An arginine on a helix of the target, a DUF2203 family protein from a Planctomycetota bacterium, hydrogen-bonds to the backbone of the starting nanobody's CDR3. Beside it lie a row of glutamates and a hydrophobic patch. All structures and binding effects here are computed, not measured.

Target: MKGKIFTQAEASRAIPYLKRIATDAIASMKLIQRHGRAIANLRADDVLSQEEREEAIRQHEAKIEILEARIEDCRKELEPLGCFLDDPERGIIKFYGEMDSRIVYFTWKPGEPRVAFWHPMEKTYSDRQPIDGDEMLAGNTP

Starting nanobody: QVQLQESGGGLVQAGGSLRLSCAASGNTDILYRMGWYRQAPGKEREFVAAIKTGGSTNYADSVKGRFTISRDNAKNTVYLQMNSLKPEDTAVYYCASPRLGYWGQGTQVTVSS

A model of the two together, with the target as the first chain:
Amino acid sequence: MKGKIFTQAEASRAIPYLKRIATDAIASMKLIQRHGRAIANLRADDVLSQEEREEAIRQHEAKIEILEARIEDCRKELEPLGCFLDDPERGIIKFYGEMDSRIVYFTWKPGEPRVAFWHPMEKTYSDRQPIDGDEMLAGNTP
Amino acid sequence: QVQLQESGGGLVQAGGSLRLSCAASGNTDILYRMGWYRQAPGKEREFVAAIKTGGSTNYADSVKGRFTISRDNAKNTVYLQMNSLKPEDTAVYYCASPRLGYWGQGTQVTVSS
Repeated sequence: MKGKIFTQAEASRAIPYLKRIATDAIASMKLIQRHGRAIANLRADDVLSQEEREEAIRQHEAKIEILEARIEDCRKELEPLGCFLDDPERGIIKFYGEMDSRIVYFTWKPGEPRVAFWHPMEKTYSDRQPIDGDEMLAGNTP
Repeated sequence: QVQLQESGGGLVQAGGSLRLSCAASGNTDILYRMGWYRQAPGKEREFVAAIKTGGSTNYADSVKGRFTISRDNAKNTVYLQMNSLKPEDTAVYYCASPRLGYWGQGTQVTVSS
């Protein structure tokens, strides 16, 4: 794919395709967290034998491997759309856009009705600003 | 959210050693696989070493026998012990969980001849 530069409208039209991908990434991350917590608890467990503890850990690790592969699949599904998964935990998806003749990132996450925020490429999601005409959405972002 | 912060980089003479640290904070339960990657100027980022929570490790051929990755799960910190450093090891070193998309800001390692 040639490096596609999106308008706000073009990026917003992709949202129907993004919702399931972002939701799947978020769900997979939640499950990874649950398995990771279980491994941590097993490491602190002094009731099970070492062999029993290691076997239980291996079972959780196998689940995590599958879930990480699902995250990679989410990334692959976004590639033909020309956007990418920036933060699978929150389902943040970014696009290359343009502001004042400079390439920037446009951002979207589940729950936002359109692509409404941007930030310079040298900055991060936390520095995002409303695109002109979307200032009413700025108060809803974490 | 997960934040990764590297430390321990610097200038060292060839044959010397450095130990890099990567402190993880936030939702660290998701950090099953952690690794070190490096990028020299004008080159693509390349894999150096990785470690799973269970302790299994994997290394790039170029660093086997010289670099050791280790992990302190209680401190949520990953280490890279770099011995017998060579000028070609000069790079910015990144701590990362790349499948999940978490990367540190990087720490410079410069090996002088």

Numbering is sequential along each chain and follows no antibody scheme. Every substitution is in the binder, and only improvements are carried forward.

## Design 1: Tyr102

Arginine in place of Tyr102, compared with the starting design, is predicted to reduce affinity. This CDR3 position trades a hydrogen bond to target Glu89 for salt bridges with Asp87 and Glu89. Losses elsewhere may outweigh them, including the backbone hydrogen bond from binder Leu100 to target Arg75.

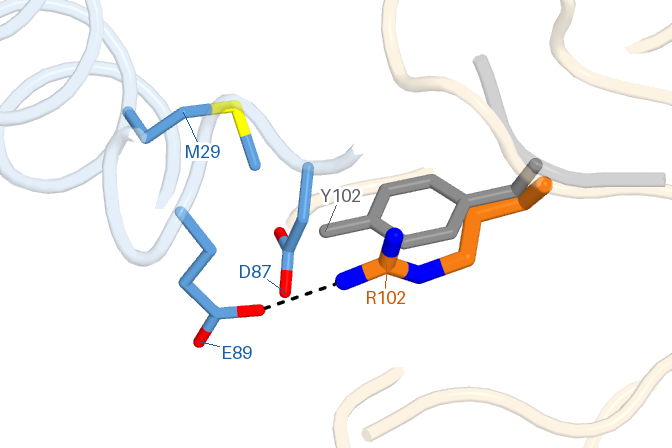
Arginine (orange) in place of Tyr102 (gray), with target Asp87 and Glu89 (blue). Only one of the repeated predictions is pictured each time, with dashes for its possible hydrogen bonds; some don't hold up in repeat predictions, and the text doesn't count them.

## Design 2: Arg99

Asparagine in place of Arg99 is expected to be highly detrimental to binding. The CDR3 arginine forms salt bridges with target Glu65 and Glu68, which a short, neutral amide cannot reproduce. No reliable complex emerges.

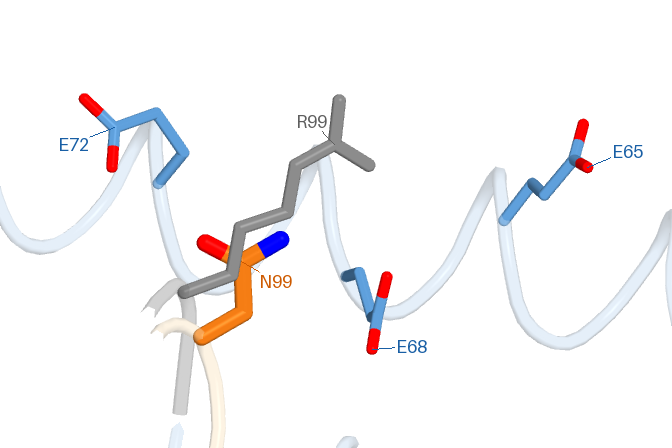
Asparagine in place of Arg99, with target Glu65, Glu68 and Glu72.

## Design 3: Tyr32 and Leu100

Engineered into the starting design, isoleucine in place of Tyr32 and phenylalanine in place of Leu100 greatly loosen predicted binding. The CDR1 tyrosine rests against target Glu61 and Ile64, the leucine against Met29 and Ile71. The variant's placement is uncertain, and either change could be responsible.

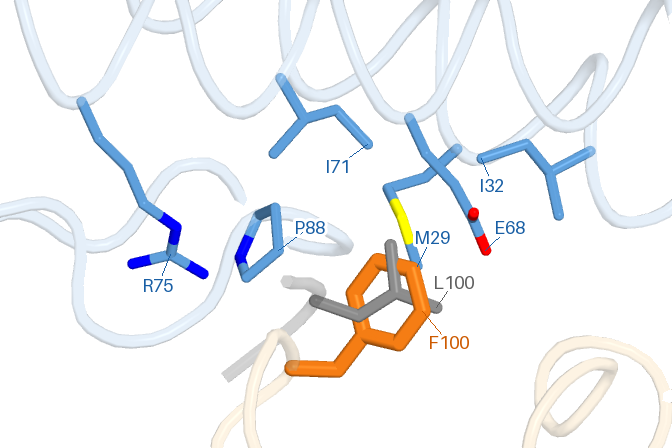
Phenylalanine in place of Leu100, with target Met29, Ile71 and Arg75.

## Design 4: Ile30

The computed outcome of histidine in place of Ile30 is no real change in binding. Histidine keeps this CDR1 position against target Met29 and Ile32, though not Gln33, while binder Asp29 loses its salt bridge to target Arg37. The remaining packing apparently suffices, but isoleucine stays.

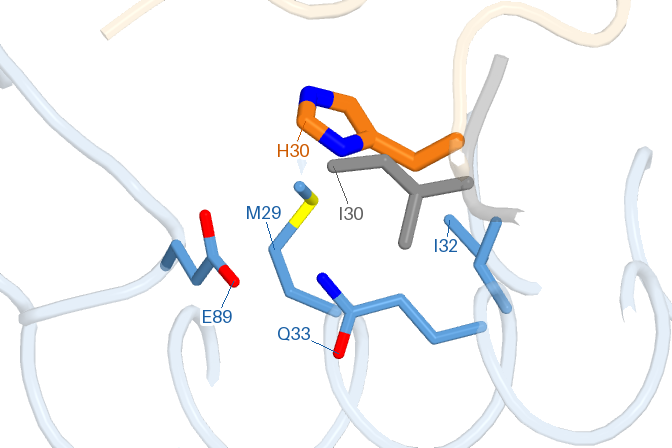
Histidine in place of Ile30, with target Met29, Ile32 and Gln33.

## Design 5: Ile30, Thr53 and Leu100

In silico, glutamate in place of Ile30, alanine in place of Thr53 in CDR2 and phenylalanine in place of Leu100 should lower affinity sharply. No dependable structure results. A charge beside the target's nonpolar Met29 and Ile32 is one plausible cost.

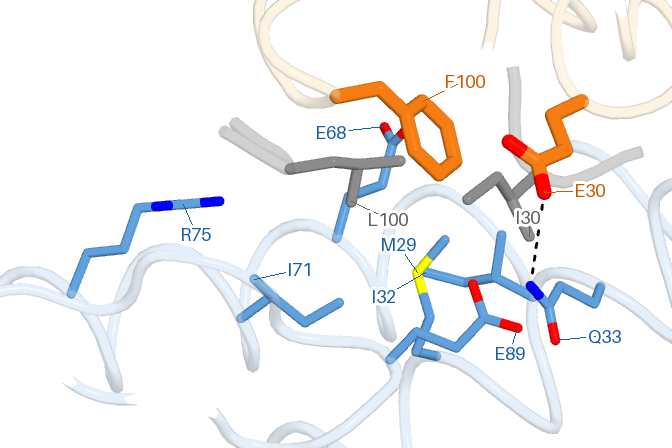
Phenylalanine in place of Leu100 and glutamate in place of Ile30, with target Met29, Ile32 and Ile71.

## Design 6: Leu100

Threonine in place of Leu100 is predicted to reduce affinity greatly. The nanobody finds no convincing position, perhaps because a small, polar side chain cannot cover target Met29 and Ile71 as leucine does.

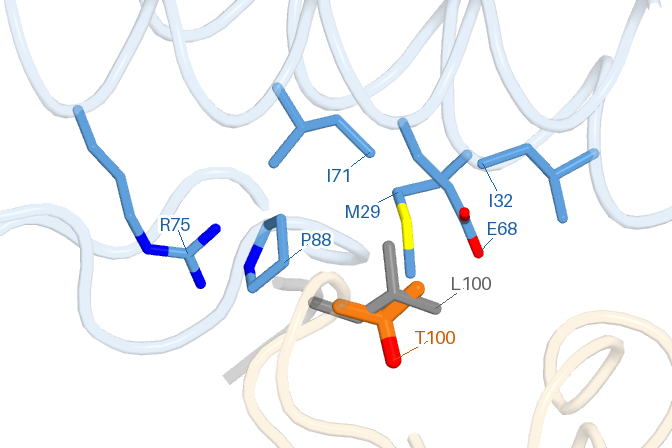
Threonine in place of Leu100, with target Met29 and Ile71.

## Design 7: Arg33

Histidine in place of Arg33 is modelled as neutral for binding. Salt bridges from this CDR1 position to target Glu65 and Glu68 give way to hydrogen bonds and packing with both, apparently an even exchange. Arginine is retained.

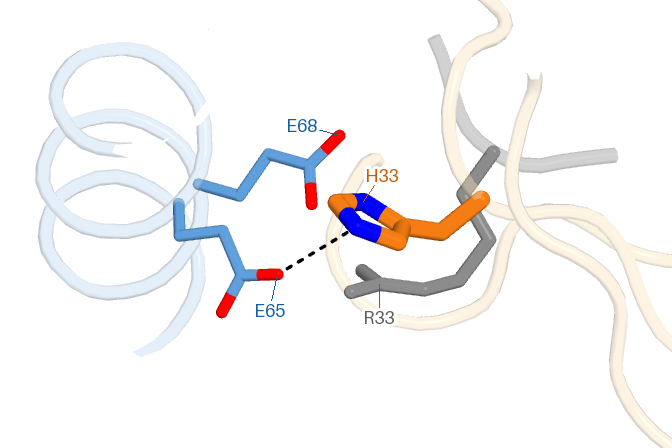
Histidine in place of Arg33, with target Glu65 and Glu68.

## Design 8: Thr53, Leu100 and Gly101

Introduced together, leucine in place of Thr53, isoleucine in place of Leu100 and valine in place of Gly101 severely loosen predicted binding. The glycine only grazes target Arg75. Adjacent β-branched residues may strain CDR3, though no trustworthy structure shows this.

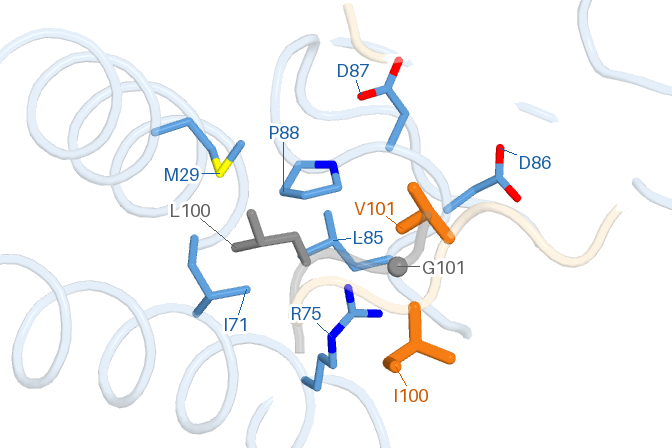
Isoleucine in place of Leu100 and valine in place of Gly101, overlaid on the earlier pose, with target Met29, Ile71 and Arg75.

## Design 9: Tyr32, Leu100 and Gly101

The predicted outcome of arginine in place of Tyr32, proline in place of Leu100 and tyrosine in place of Gly101 is a large loss of binding. The new contacts are uncertain. Among other possibilities, proline may distort the backbone that meets target Arg75.

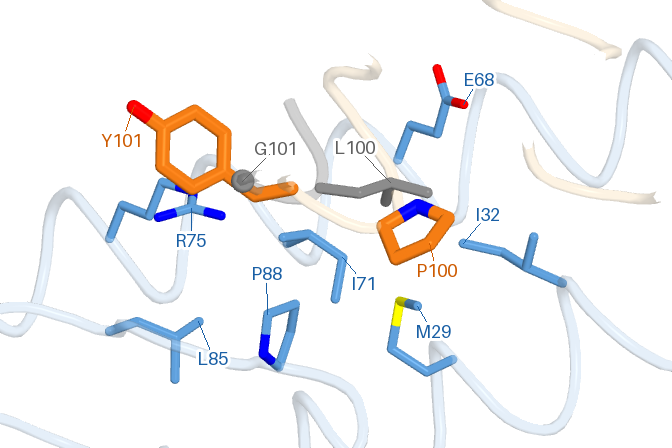
Tyrosine in place of Gly101 and proline in place of Leu100, overlaid on the earlier pose, with target Met29, Ile71 and Arg75.

## Design 10: Asn27, Asp29 and Arg99

In silico, leucine in place of Asn27, glutamine in place of Asp29 and tyrosine in place of Arg99 should lower affinity steeply. No credible complex forms. Leucine cannot repeat the CDR1 asparagine's hydrogen bonds to target Gln33 and Glu89, and the other substitutions remove salt-bridging charges.

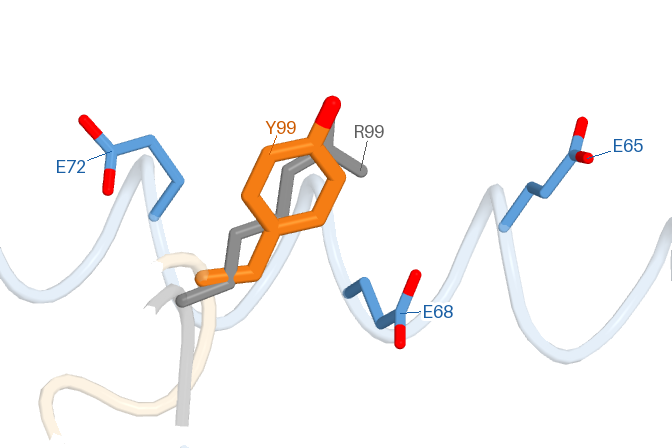
Tyrosine in place of Arg99, with target Glu65, Glu68 and Glu72.

## Design 11: Pro98 and Arg99

Glycine in place of Pro98 with serine in place of Arg99 is predicted to reduce affinity greatly, leaving the binding mode undefined. The proline merely brushes target Arg75 but may stiffen CDR3, so added flexibility could compound the lost charge.

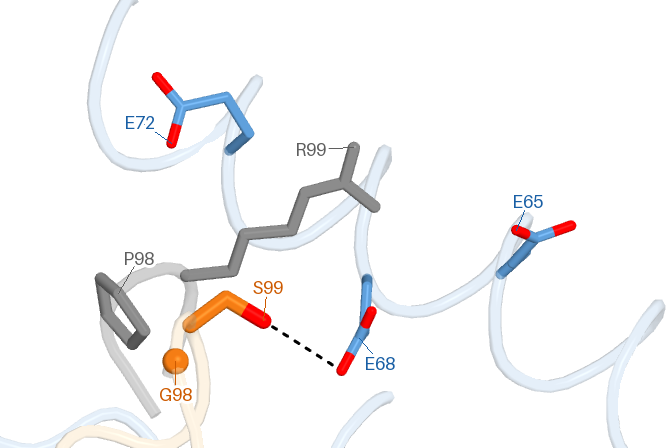
Serine in place of Arg99 and glycine in place of Pro98, with target Glu65, Glu68 and Glu72.

## Design 12: Asp29 and Thr53

Phenylalanine in place of Asp29 with tryptophan in place of Thr53 is expected to benefit binding. Position 29 gives up its salt bridge to target Arg37 and lies across Gly36, Arg37 and Ala40. Position 53 exchanges a backbone hydrogen bond to target Arg43 for packing against Ile39 and Ala40. The small glycine and alanine probably leave room for rings against the helix. Both substitutions are carried forward.

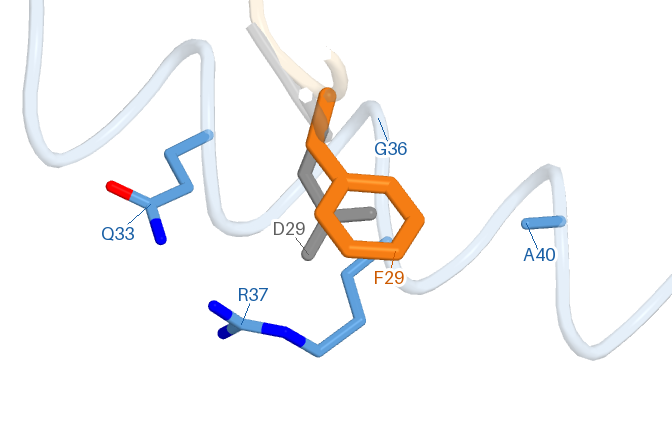
Phenylalanine in place of Asp29, with target Gly36, Arg37 and Ala40.

## Design 13: Asn27 and Tyr32

Engineered into the best design so far, serine in place of Asn27 and arginine in place of Tyr32 greatly loosen predicted binding. Arginine gains a salt bridge to target Glu65, but serine scarcely reaches asparagine's partners, Gln33 and Glu89. Binder Phe29 also slips off target Arg37 and Ala40.

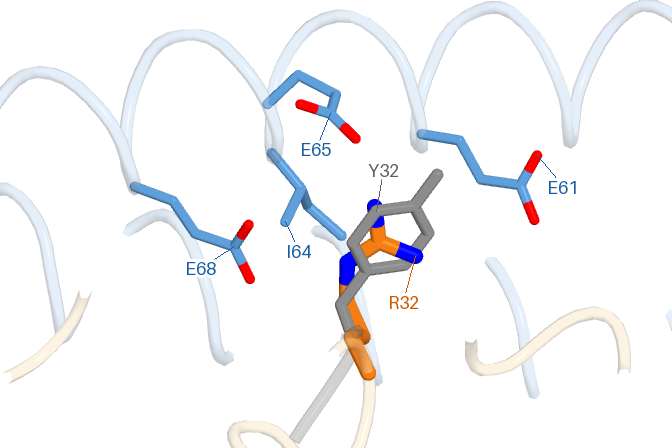
Arginine in place of Tyr32, with target Glu61, Ile64 and Glu65.

## Design 14: Phe29, Ile30 and Arg99

The computed outcome of glycine in place of Phe29, threonine in place of Ile30 and methionine in place of Arg99 is a large loss of binding, with no settled geometry. CDR1 sheds nonpolar surface, and methionine lacks the charge that now pairs with target Glu65, Glu68 and Glu72.

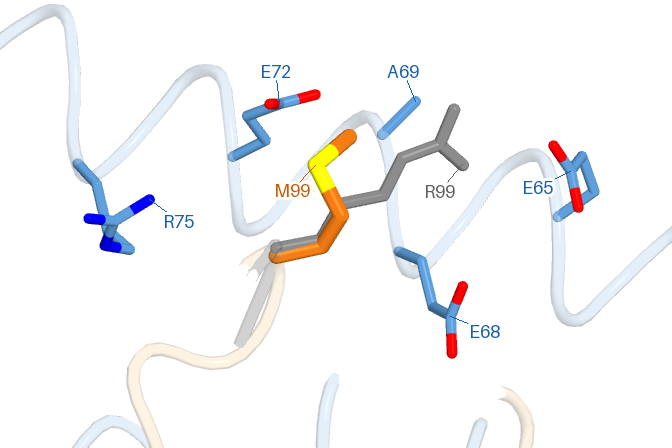
Methionine in place of Arg99, overlaid on the earlier pose, with target Glu65, Glu68 and Glu72.

## Design 15: Arg33

In silico, tryptophan in place of Arg33 should lower affinity sharply. Salt bridges with target Glu65 and Glu68 dwindle to hydrogen bonding with Glu68. Since histidine is tolerated in the starting design, engaging both glutamates may matter more than charge itself.

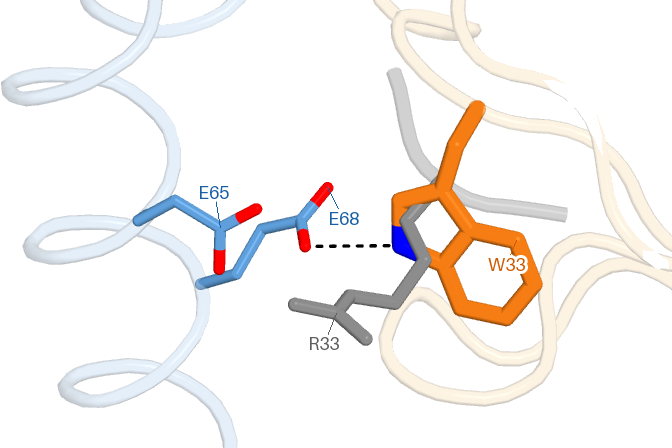
Tryptophan in place of Arg33, with target Glu65 and Glu68.

## Design 16: Phe29

Isoleucine in place of Phe29, compared with the best design so far, is predicted to enhance affinity. It keeps contact with target Gly36 and Arg37 and swaps Ala40 for Gln33, while binder Tyr32 gains packing against target Glu65. Nonpolar contact here seems not to require a ring. Isoleucine is carried forward.

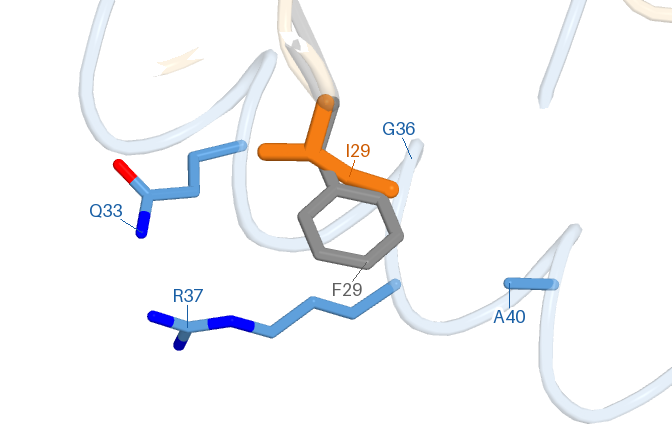
Isoleucine in place of Phe29, with target Gln33, Gly36, Arg37 and Ala40.

## Design 17: Pro98 and Arg99

Tryptophan in place of Pro98 with histidine in place of Arg99 is expected to be highly detrimental to binding. At this stage the proline's backbone hydrogen-bonds to target Arg75, and the arginine pairs with Glu72. The variant cannot be placed reliably, but added bulk and lost charge could disturb both interactions.

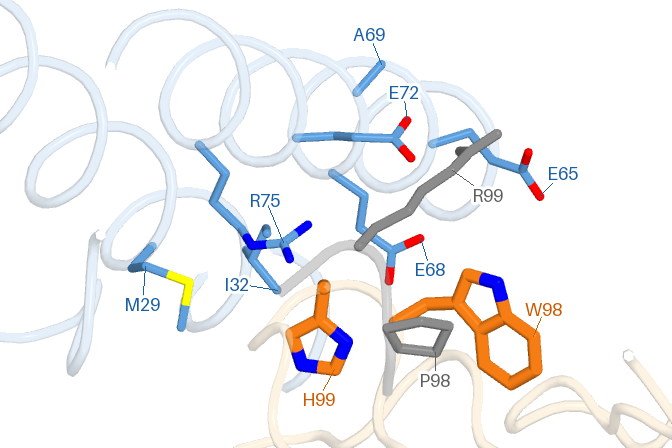
Histidine in place of Arg99 and tryptophan in place of Pro98, overlaid on the earlier pose, with target Glu68, Glu72 and Arg75.

## Design 18: Ile29, Tyr32 and Tyr102

Engineered into the best design so far, tyrosine in place of Ile29, arginine in place of Tyr32 and lysine in place of Tyr102 tighten predicted binding. The nanobody shifts, and the new tyrosine spans target Gly36, Ile39, Ala40 and Arg43. Arginine and lysine turn uncharged contacts into salt bridges with target Glu61 and Glu89, respectively. Binder Asn27 leaves target Glu89 and hydrogen-bonds to the backbone of Gln33 and Arg37.

Arginine at position 32 also occurs in designs that fare much worse, so its value probably depends on context. No substitution earns the credit alone, and all three are kept.

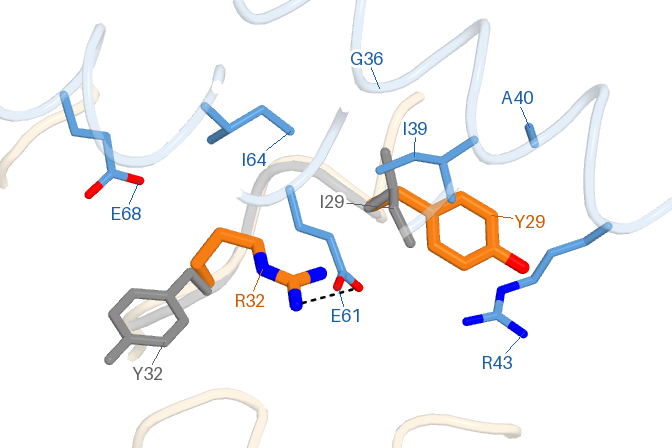
Tyrosine in place of Ile29 and arginine in place of Tyr32, with the old binder overlaid on the new pose beside target Gly36, Ala40, Arg43 and Glu61.

## What the target wants

Design 18 is the best overall, with predicted binding far better than at the start. It differs from the starting nanobody by Tyr29, Arg32, Trp53 and Lys102.

Final nanobody: QVQLQESGGGLVQAGGSLRLSCAASGNTYILRRMGWYRQAPGKEREFVAAIKWGGSTNYADSVKGRFTISRDNAKNTVYLQMNSLKPEDTAVYYCASPRLGKWGQGTQVTVSS

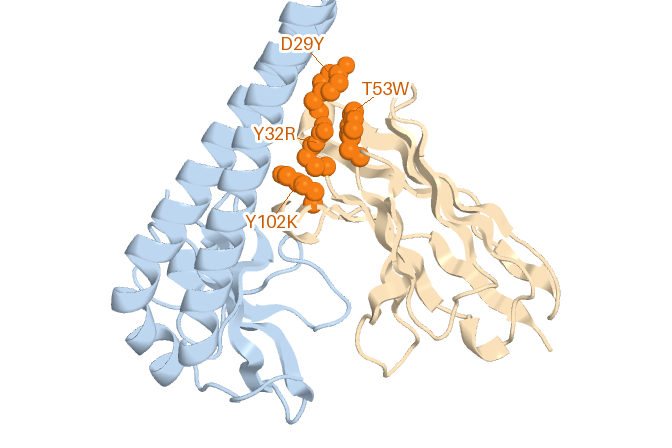
The final complex, with the target pale blue, the binder pale orange and side chains that differ from the start as orange spheres.

The predictions favor a CDR3 with Arg99 facing the target's glutamates, Leu100 against target Met29, and a backbone within reach of target Arg75. Every design replacing either binder residue fares far worse, including those with no other substitution.

In CDR1, they favor a nonpolar or aromatic residue at position 29 over target Gly36, and arginine or histidine at position 33 to engage target Glu65 and Glu68. Binder Asn27 supplies hydrogen bonds, and position 30 supplies packing through isoleucine or histidine. In CDR2, Trp53 is never tested alone and is not among the final interface contacts, so its contribution is uncertain.

The predictions argue against tryptophan at position 33 and against adding positive charge indiscriminately. Binder Arg32 and Lys102 suit the final arrangement, but in other designs new salt bridges at these positions come with lost contacts elsewhere and weaker predicted binding.